User: What is the target, and where does the binder sit?

Reply: The target is ribosome maturation factor RimM from a Marinimicrobia bacterium. The site spans several strands, their neighbouring loops and a short helix near the C-terminus.

User: Here is the target sequence: MNSNSKHSLDNFIPIGKIIKPKGLKGEVKVFLYNTDSNSVKEDIDFFINSKKECFDSYKLERFYKTSKYHLLKFHDIDDRDKAFNICDKKLYVLREDLNGAKGTYLVDLIGFFVKDEFGKNCGKVIDVINLPTNNALLINCENKEIMIPIIDQFIKLFDYENELIVVKNSSVFLEEC

And the starting 64-residue minibinder: MEKLYFKFIVINDKGKKIKVFSSTFKVDDEEKLELILEFLEIVYNMLIEKYPNSTIILKIELFN

Co-folded model of the target and the binder:
Amino acid sequence: MNSNSKHSLDNFIPIGKIIKPKGLKGEVKVFLYNTDSNSVKEDIDFFINSKKECFDSYKLERFYKTSKYHLLKFHDIDDRDKAFNICDKKLYVLREDLNGAKGTYLVDLIGFFVKDEFGKNCGKVIDVINLPTNNALLINCENKEIMIPIIDQFIKLFDYENELIVVKNSSVFLEEC
Amino acid sequence: MEKLYFKFIVINDKGKKIKVFSSTFKVDDEEKLELILEFLEIVYNMLIEKYPNSTIILKIELFN
Repeated sequence: MNSNSKHSLDNFIPIGKIIKPKGLKGEVKVFLYNTDSNSVKEDIDFFINSKKECFDSYKLERFYKTSKYHLLKFHDIDDRDKAFNICDKKLYVLREDLNGAKGTYLVDLIGFFVKDEFGKNCGKVIDVINLPTNNALLINCENKEIMIPIIDQFIKLFDYENELIVVKNSSVFLEEC
Repeated sequence: MEKLYFKFIVINDKGKKIKVFSSTFKVDDEEKLELILEFLEIVYNMLIEKYPNSTIILKIELFN
């Protein structure tokens, strides 16, 4: 059962984005902004923004990661159609359920270096743009600002230890020389 | 080989350009063109969302 949250909007912290259904039983593939964090736990509530200022609550039934991705199964999301209805949306938790460690918040990415999959320098993060549909990095590359949506299609990983972001498909947002 | 140029222009409700983003890409196959167009659509929609009282203009040119 989904219900409106009674929490302030500032208490909903985005931890990832639901990408696509996996299988037929309601599991979804999730891109987590920090794969090393403890943001995915079975004993906390998860939230999806279904409408402006309206967050629907979900309980996690189980999760696991494989060598390639993270899979989540939410209670009451038990078939592919229901899984599809929550895809392409940001996944949130309450601020109170996070420990505040480095990498807990997307703003922690400000100042990170950006490289493509081939090691080419792509600039440095100057801002993180928070929007209802997507979050984005704003990077400075050779005195040009570039907006990169934080989605699996363009972000390979966030390396918080080395303060590095590896992007993919960079040929669609960086000039080729 | 073809090139694709794009330019986003954000014009506030007073008619002032407040952001301009542009770039040029080499387009050597249809898959790359489709990926570029998908990227531009995503960014366009994010700019609409970020600047709800502004006009968002996207210009796209193909050339050699």

How do they meet?

Reply: A binder helix lies across target Leu131, Pro149 and Val172, while the binder's second strand reaches target Glu145 and the C-terminal helix. All structures and binding outcomes here are computed predictions, not measurements.

User: Does Phe39Tyr improve the binder's affinity?

Reply: Yes, predicted affinity improves, making this the current lead. Both rings at this helix position rest against target Pro149, Phe154, Val172 and Phe173. Tyrosine adds a hydrogen bond to the target's Met147 backbone, the likely source of the gain, and binder Lys32 now touches target Ser171.

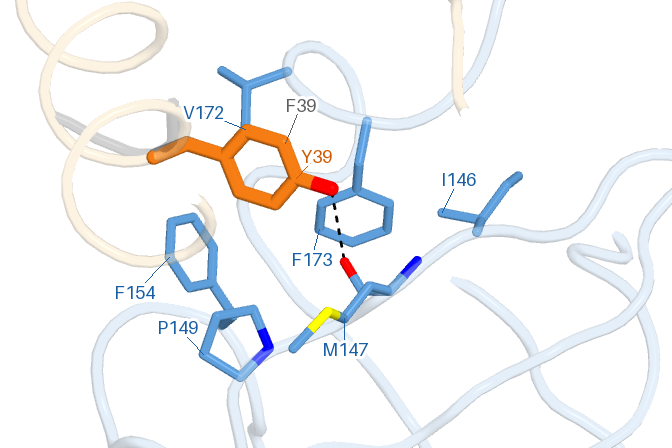
Phe39Tyr, with the old side chain gray, the new one orange, and target residues including Met147, Pro149 and Phe154 blue. In every panel, a dashed line is a polar contact in that particular model; only those that persist from model to model count as bonds in the text.

User: Does the Phe25Tyr variant bind more tightly or more loosely than the current lead?

Reply: More loosely, by prediction, so the swap is not kept. This second-strand residue stays against target Val172 and Phe173, trades Leu174 for Ser171, and hydrogen bonds to the Val172 backbone. That bond may not repay the cost of accommodating a larger, more polar side chain.

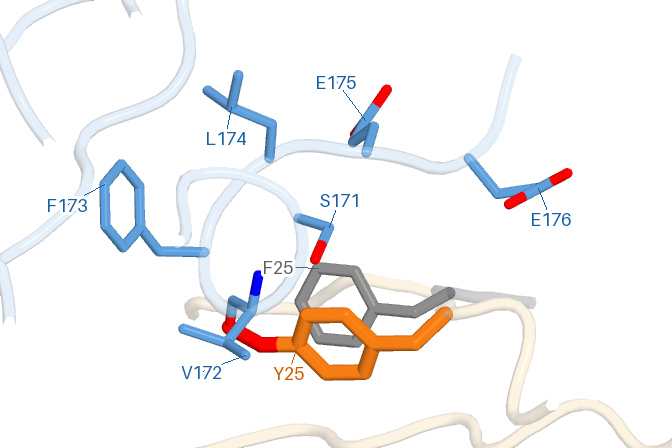
Phe25Tyr beside target Ser171, Val172, Phe173 and Leu174.

User: What is the expected effect of Ser23Gly?

Reply: It is expected to diminish binding, so serine stays. Serine only grazes target Lys144 and Glu175, and glycine only Glu175. These contacts explain little, but glycine's flexibility may loosen the second strand.

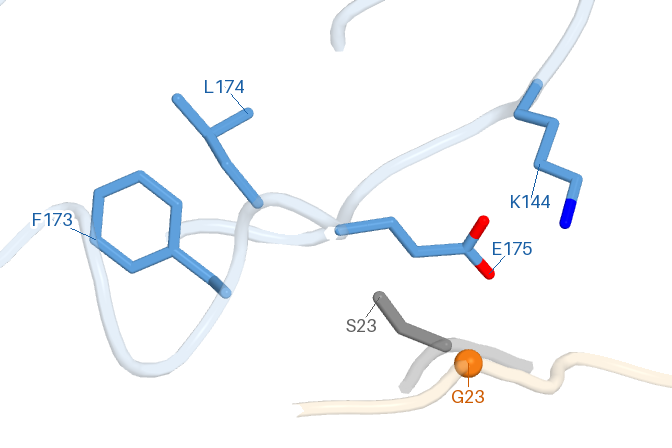
Ser23Gly with target Lys144, Phe173 and Glu175.

User: Is Tyr39Lys beneficial, detrimental or neutral?

Reply: Strongly detrimental in the prediction, and tyrosine stays. The variant has no reliable bound arrangement. Lysine probably fails because it removes the ring and its bond to target Met147 while bringing a charge into a hydrophobic patch.

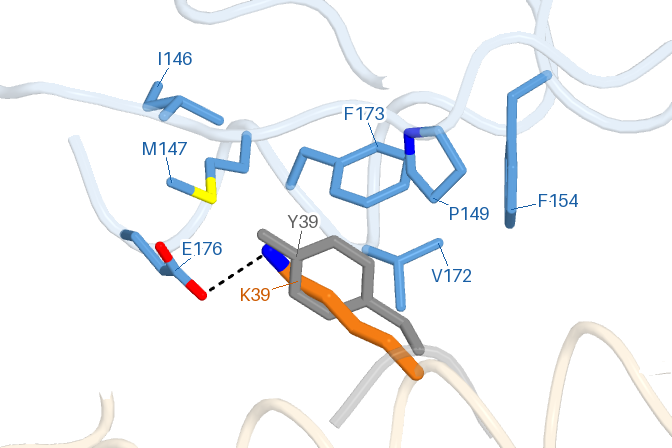
Tyr39Lys with target Met147, Pro149, Phe154 and Phe173.

User: Would dropping Glu49Arg mean missing a better binder?

Reply: No, drop it; predicted binding declines sharply. Glu49, late in the binder helix, lies against target Leu131, Pro132 and Thr133 and hydrogen bonds to both the backbone and side chain of Thr133. The arginine variant cannot be placed with confidence, plausibly because a long, positive donor cannot replace a hydrogen-bond acceptor.

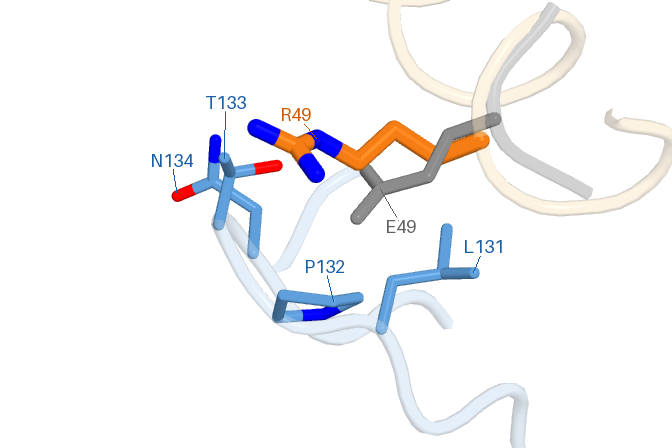
Glu49Arg beside target Leu131, Pro132 and Thr133.

User: Is the effect of Lys3Ala on affinity positive, negative or null?

Reply: About null, as computed, so the current lead stands. Neither residue at this first-strand position makes lasting contact with the target.

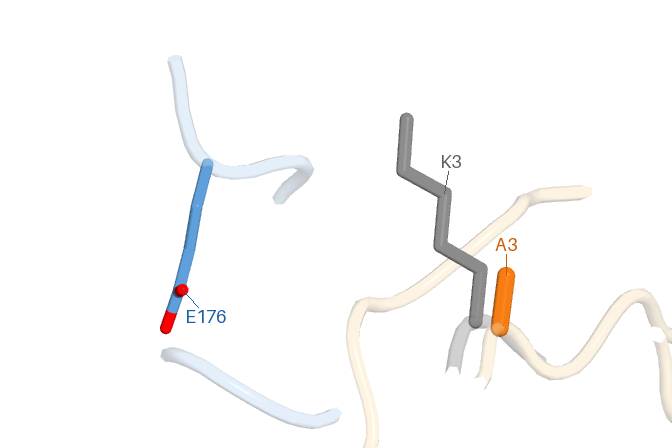
Lys3Ala with target Glu176.

User: Does Tyr39Leu improve affinity?

Reply: No, predicted affinity drops steeply, and tyrosine stays. No dependable complex emerges. Leucine is hydrophobic, but that seems insufficient without the broad ring against target Pro149 and Phe154 and the hydroxyl that reaches Met147.

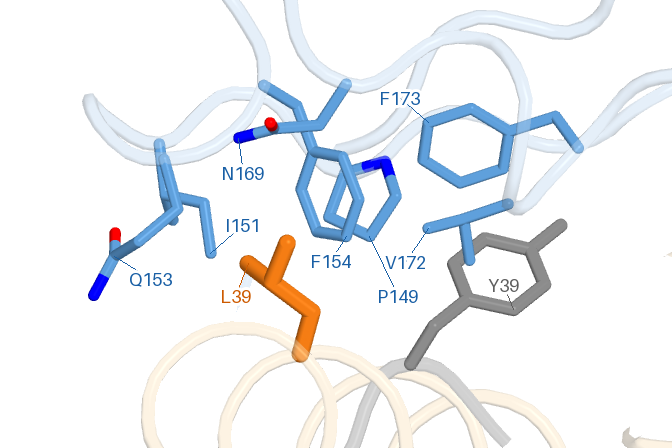
Tyr39Leu with target Pro149, Phe154, Val172 and Phe173.

User: Does the Leu35Val variant bind more tightly or more loosely?

Reply: It is modelled to bind more loosely, so leucine remains. From the binder helix, leucine touches target Gln153, Asn169 and Val172. Valine loses Gln153, suggesting it is too short to span the patch.

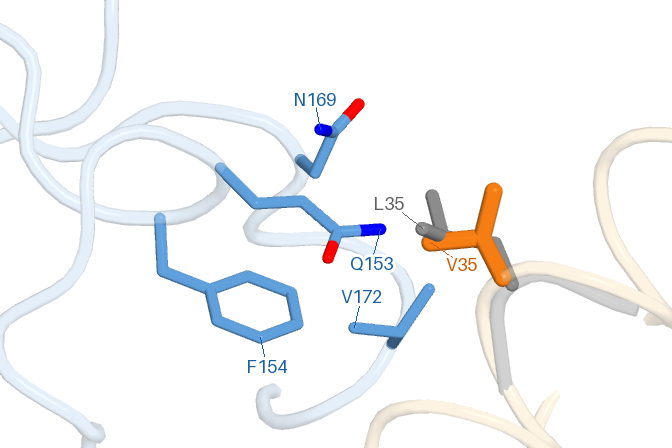
Leu35Val with target Gln153, Asn169 and Val172.

User: What should Val43Phe do to binding?

Reply: It is expected to diminish binding greatly, and is rejected. Valine, on the helix, only brushes target Met147 and Pro149. With phenylalanine the binder's placement becomes uncertain, perhaps because the ring needs more room than this gap offers.

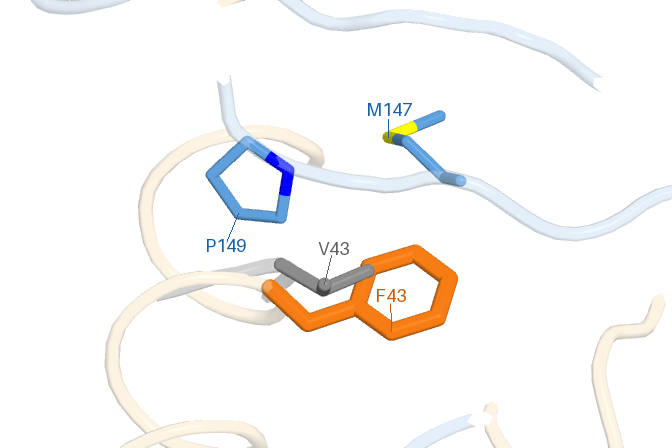
Val43Phe beside target Met147 and Pro149.

User: Which label fits Phe6Trp: beneficial, detrimental or neutral?

Reply: Beneficial, by prediction, and Trp6 joins Tyr39 in the current lead. Neither ring on the first strand touches the target consistently, so the contacts do not explain the gain.

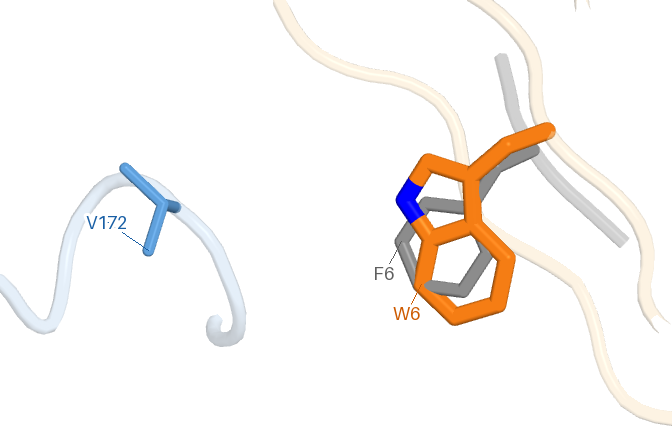
Phe6Trp with target Val172.

User: Would leaving out Lys19Arg mean missing a better binder?

Reply: No, predicted binding is about the same, and lysine stays. Both residues form a salt bridge from the second strand to target Glu145, so either positive side chain seems adequate. Binder Val43 gains contact with target Pro149, without evident benefit.

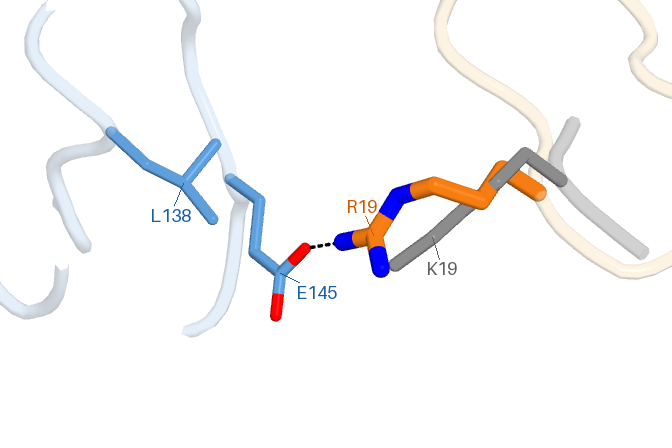
Lys19Arg with target Leu138 and Glu145.

User: Is the effect of Phe25Ala positive, negative or null?

Reply: Strongly positive in the prediction, so Ala25 enters the current lead. Phenylalanine covers the target from Ser171 to Glu175, whereas alanine touches only Val172. Elsewhere, however, binder Trp6 now meets target Phe173, binder Phe21 meets target Leu138, and binder Ser23 hydrogen bonds to the Phe173 backbone. Removing the ring probably lets the binder's strands settle closer.

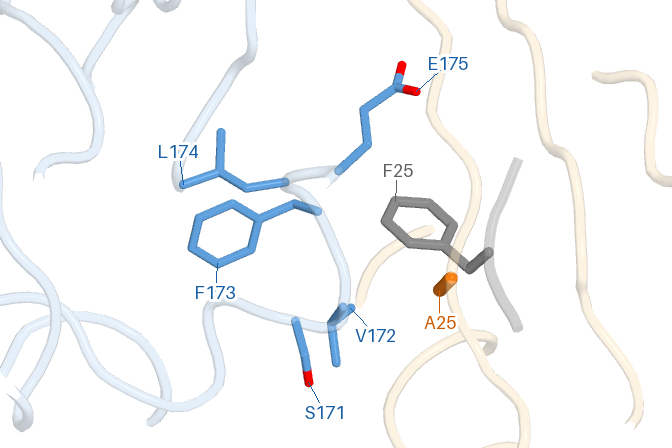
Phe25Ala beside target Ser171 through Glu175.

User: Does Glu49Asp improve affinity?

Reply: No, computed affinity drops, and glutamate stays. Aspartate keeps its contacts with target Leu131 and Thr133, including the side-chain hydrogen bond, but loses Pro132 and the backbone bond. Its shorter reach is the likely cost, despite new packing between binder Ser23 and target Phe173.

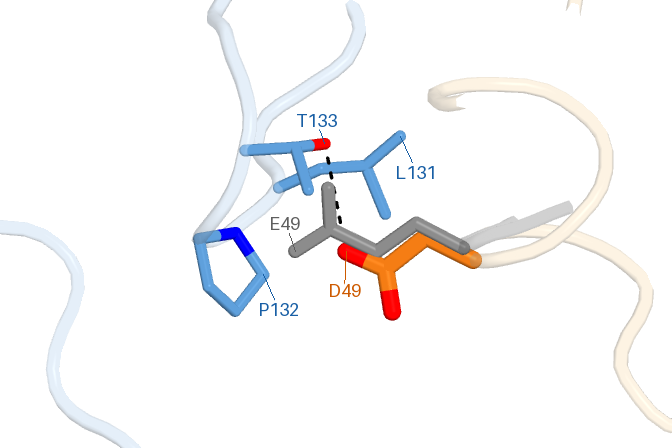
Glu49Asp with target Leu131, Pro132 and Thr133.

User: Is the Tyr39Ile variant tighter or looser than the current lead?

Reply: Far looser, as modelled, so it is set aside. As with lysine and leucine, there is no trustworthy bound structure. Isoleucine presumably replaces neither the ring's packing nor the bond to target Met147.

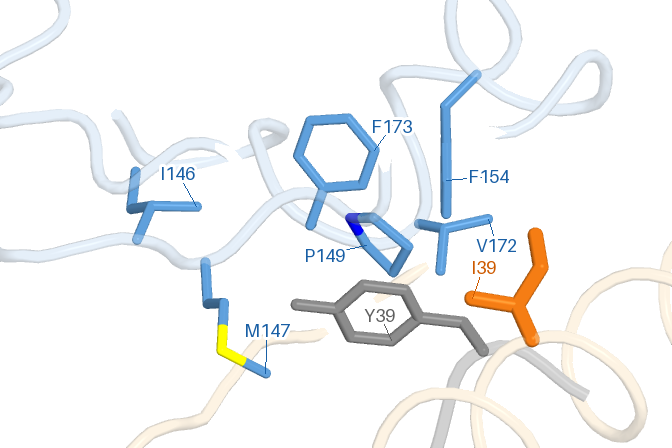
Tyr39Ile with target Met147, Pro149, Phe154 and Phe173.

User: What is the expected effect of Lys32Gln?

Reply: Essentially none is expected, and lysine remains. Both residues hydrogen bond from the helix to target Ser171, suggesting the charge is dispensable. Packing against Ser171 is lost, as is binder Leu47's contact with target Met147, while binder Ser23 gains packing against target Phe173.

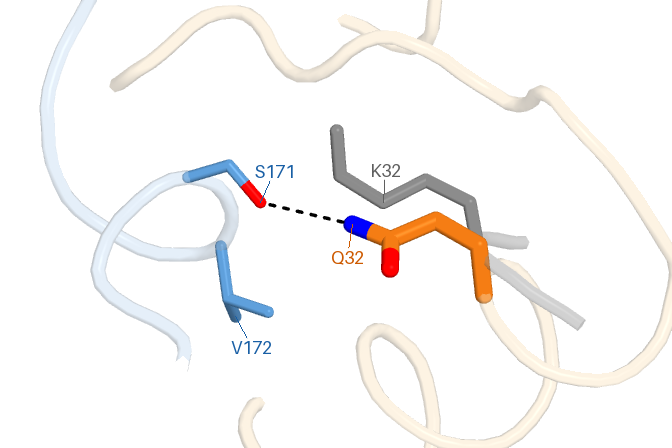
Lys32Gln beside target Ser171 and Val172.

User: Is Ile42Tyr beneficial, detrimental or neutral?

Reply: Detrimental, by prediction, so isoleucine stays. Tyrosine keeps this helix position's contact with target Pro149 and adds Ile151. However, binder Trp6, Val43 and Lys50 lose target Phe173, Pro149 and Ile129, respectively, so the larger side chain may shift the whole binder.

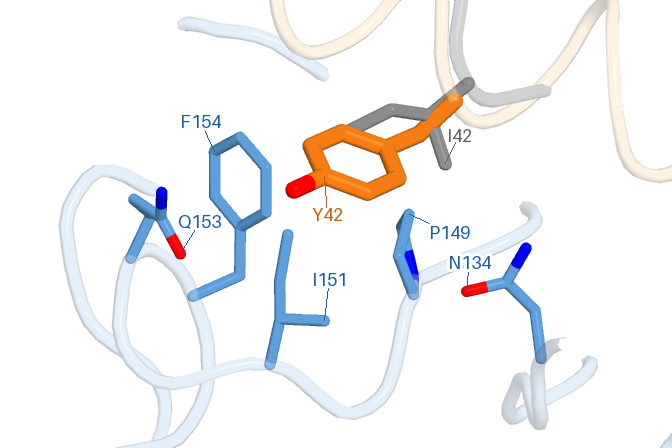
Ile42Tyr with target Pro149 and Ile151.

User: Would skipping Leu35Ile mean missing a better binder?

Reply: No, it is predicted to bind about the same, and leucine remains. Isoleucine keeps target Phe154, Asn169 and Val172 but loses Gln153, so that loss alone probably does not explain valine's result; side-chain size may matter more. Binder Ser23 gains packing against target Phe173, while binder Met46 loses target Pro149 and binder Glu49 loses its bond to the target's Thr133 backbone.

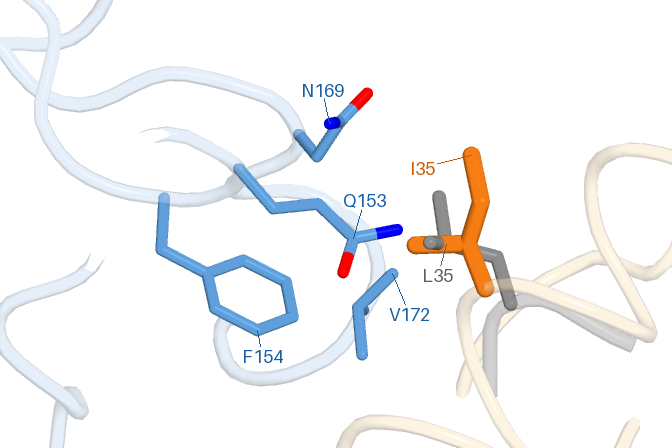
Leu35Ile with target Gln153, Phe154, Asn169 and Val172.

User: Is the effect of Glu49Asn positive, negative or null?

Reply: Strongly negative, as computed, so glutamate stays. Asparagine touches only target Leu131, with no hydrogen bonds to Thr133. Binder Ser23 also loses its bond to target Phe173, and binder Lys32 its packing against target Ser171. Since similarly sized aspartate suffers less, negative charge probably helps hold the Thr133 loop.

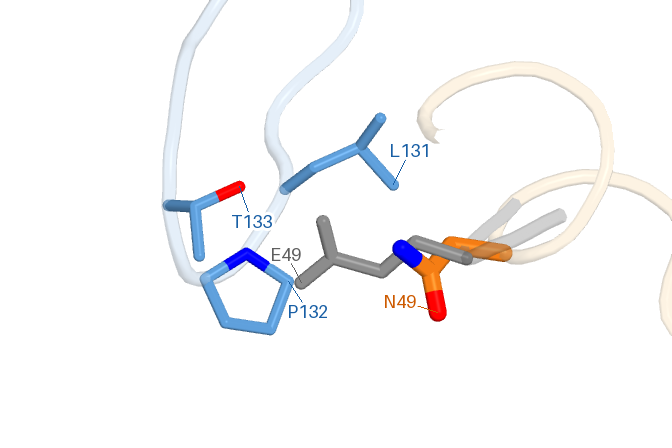
Glu49Asn with target Leu131, Pro132 and Thr133.

User: Which design is best overall?

Reply: Phe6Trp/Phe25Ala/Phe39Tyr, which has a confidently modelled interface and is predicted to bind far better than the start. Its sequence is: MEKLYWKFIVINDKGKKIKVFSSTAKVDDEEKLELILEYLEIVYNMLIEKYPNSTIILKIELFN

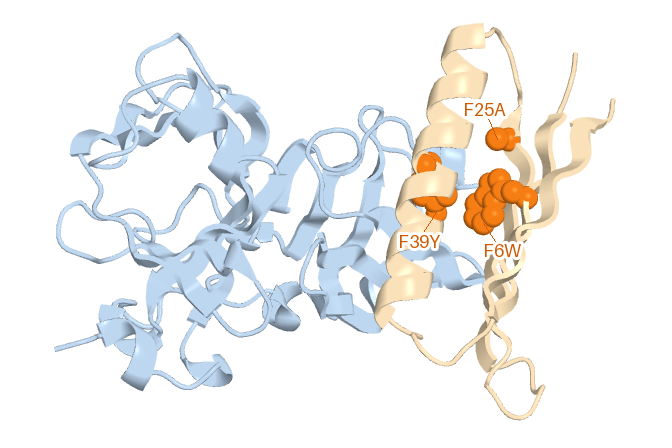
The final complex, with the target pale blue, the binder pale orange and the Phe6Trp/Phe25Ala/Phe39Tyr side chains as orange spheres.

User: What does this target want from a binder?

Reply: The predictions favor two anchors on the binder helix. Tyr39 sets its ring against target Pro149, Phe154, Val172 and Phe173 and bonds to the Met147 backbone, while Glu49 offers the length and charge that seem to suit target Thr133. Around them, they favor leucine or isoleucine at binder position 35 and modest aliphatic side chains at 42 and 43, with Met46 and Leu47 extending the hydrophobic face.

On the binder's strands, they favor tryptophan at 6, serine at 23 and a small alanine at 25, with lysine or arginine at 19 facing target Glu145. They argue against aromatic bulk at binder positions 25, 42 and 43, glycine at 23, valine at 35, aliphatic residues or lysine at 39, and shorter, neutral or positive replacements at 49.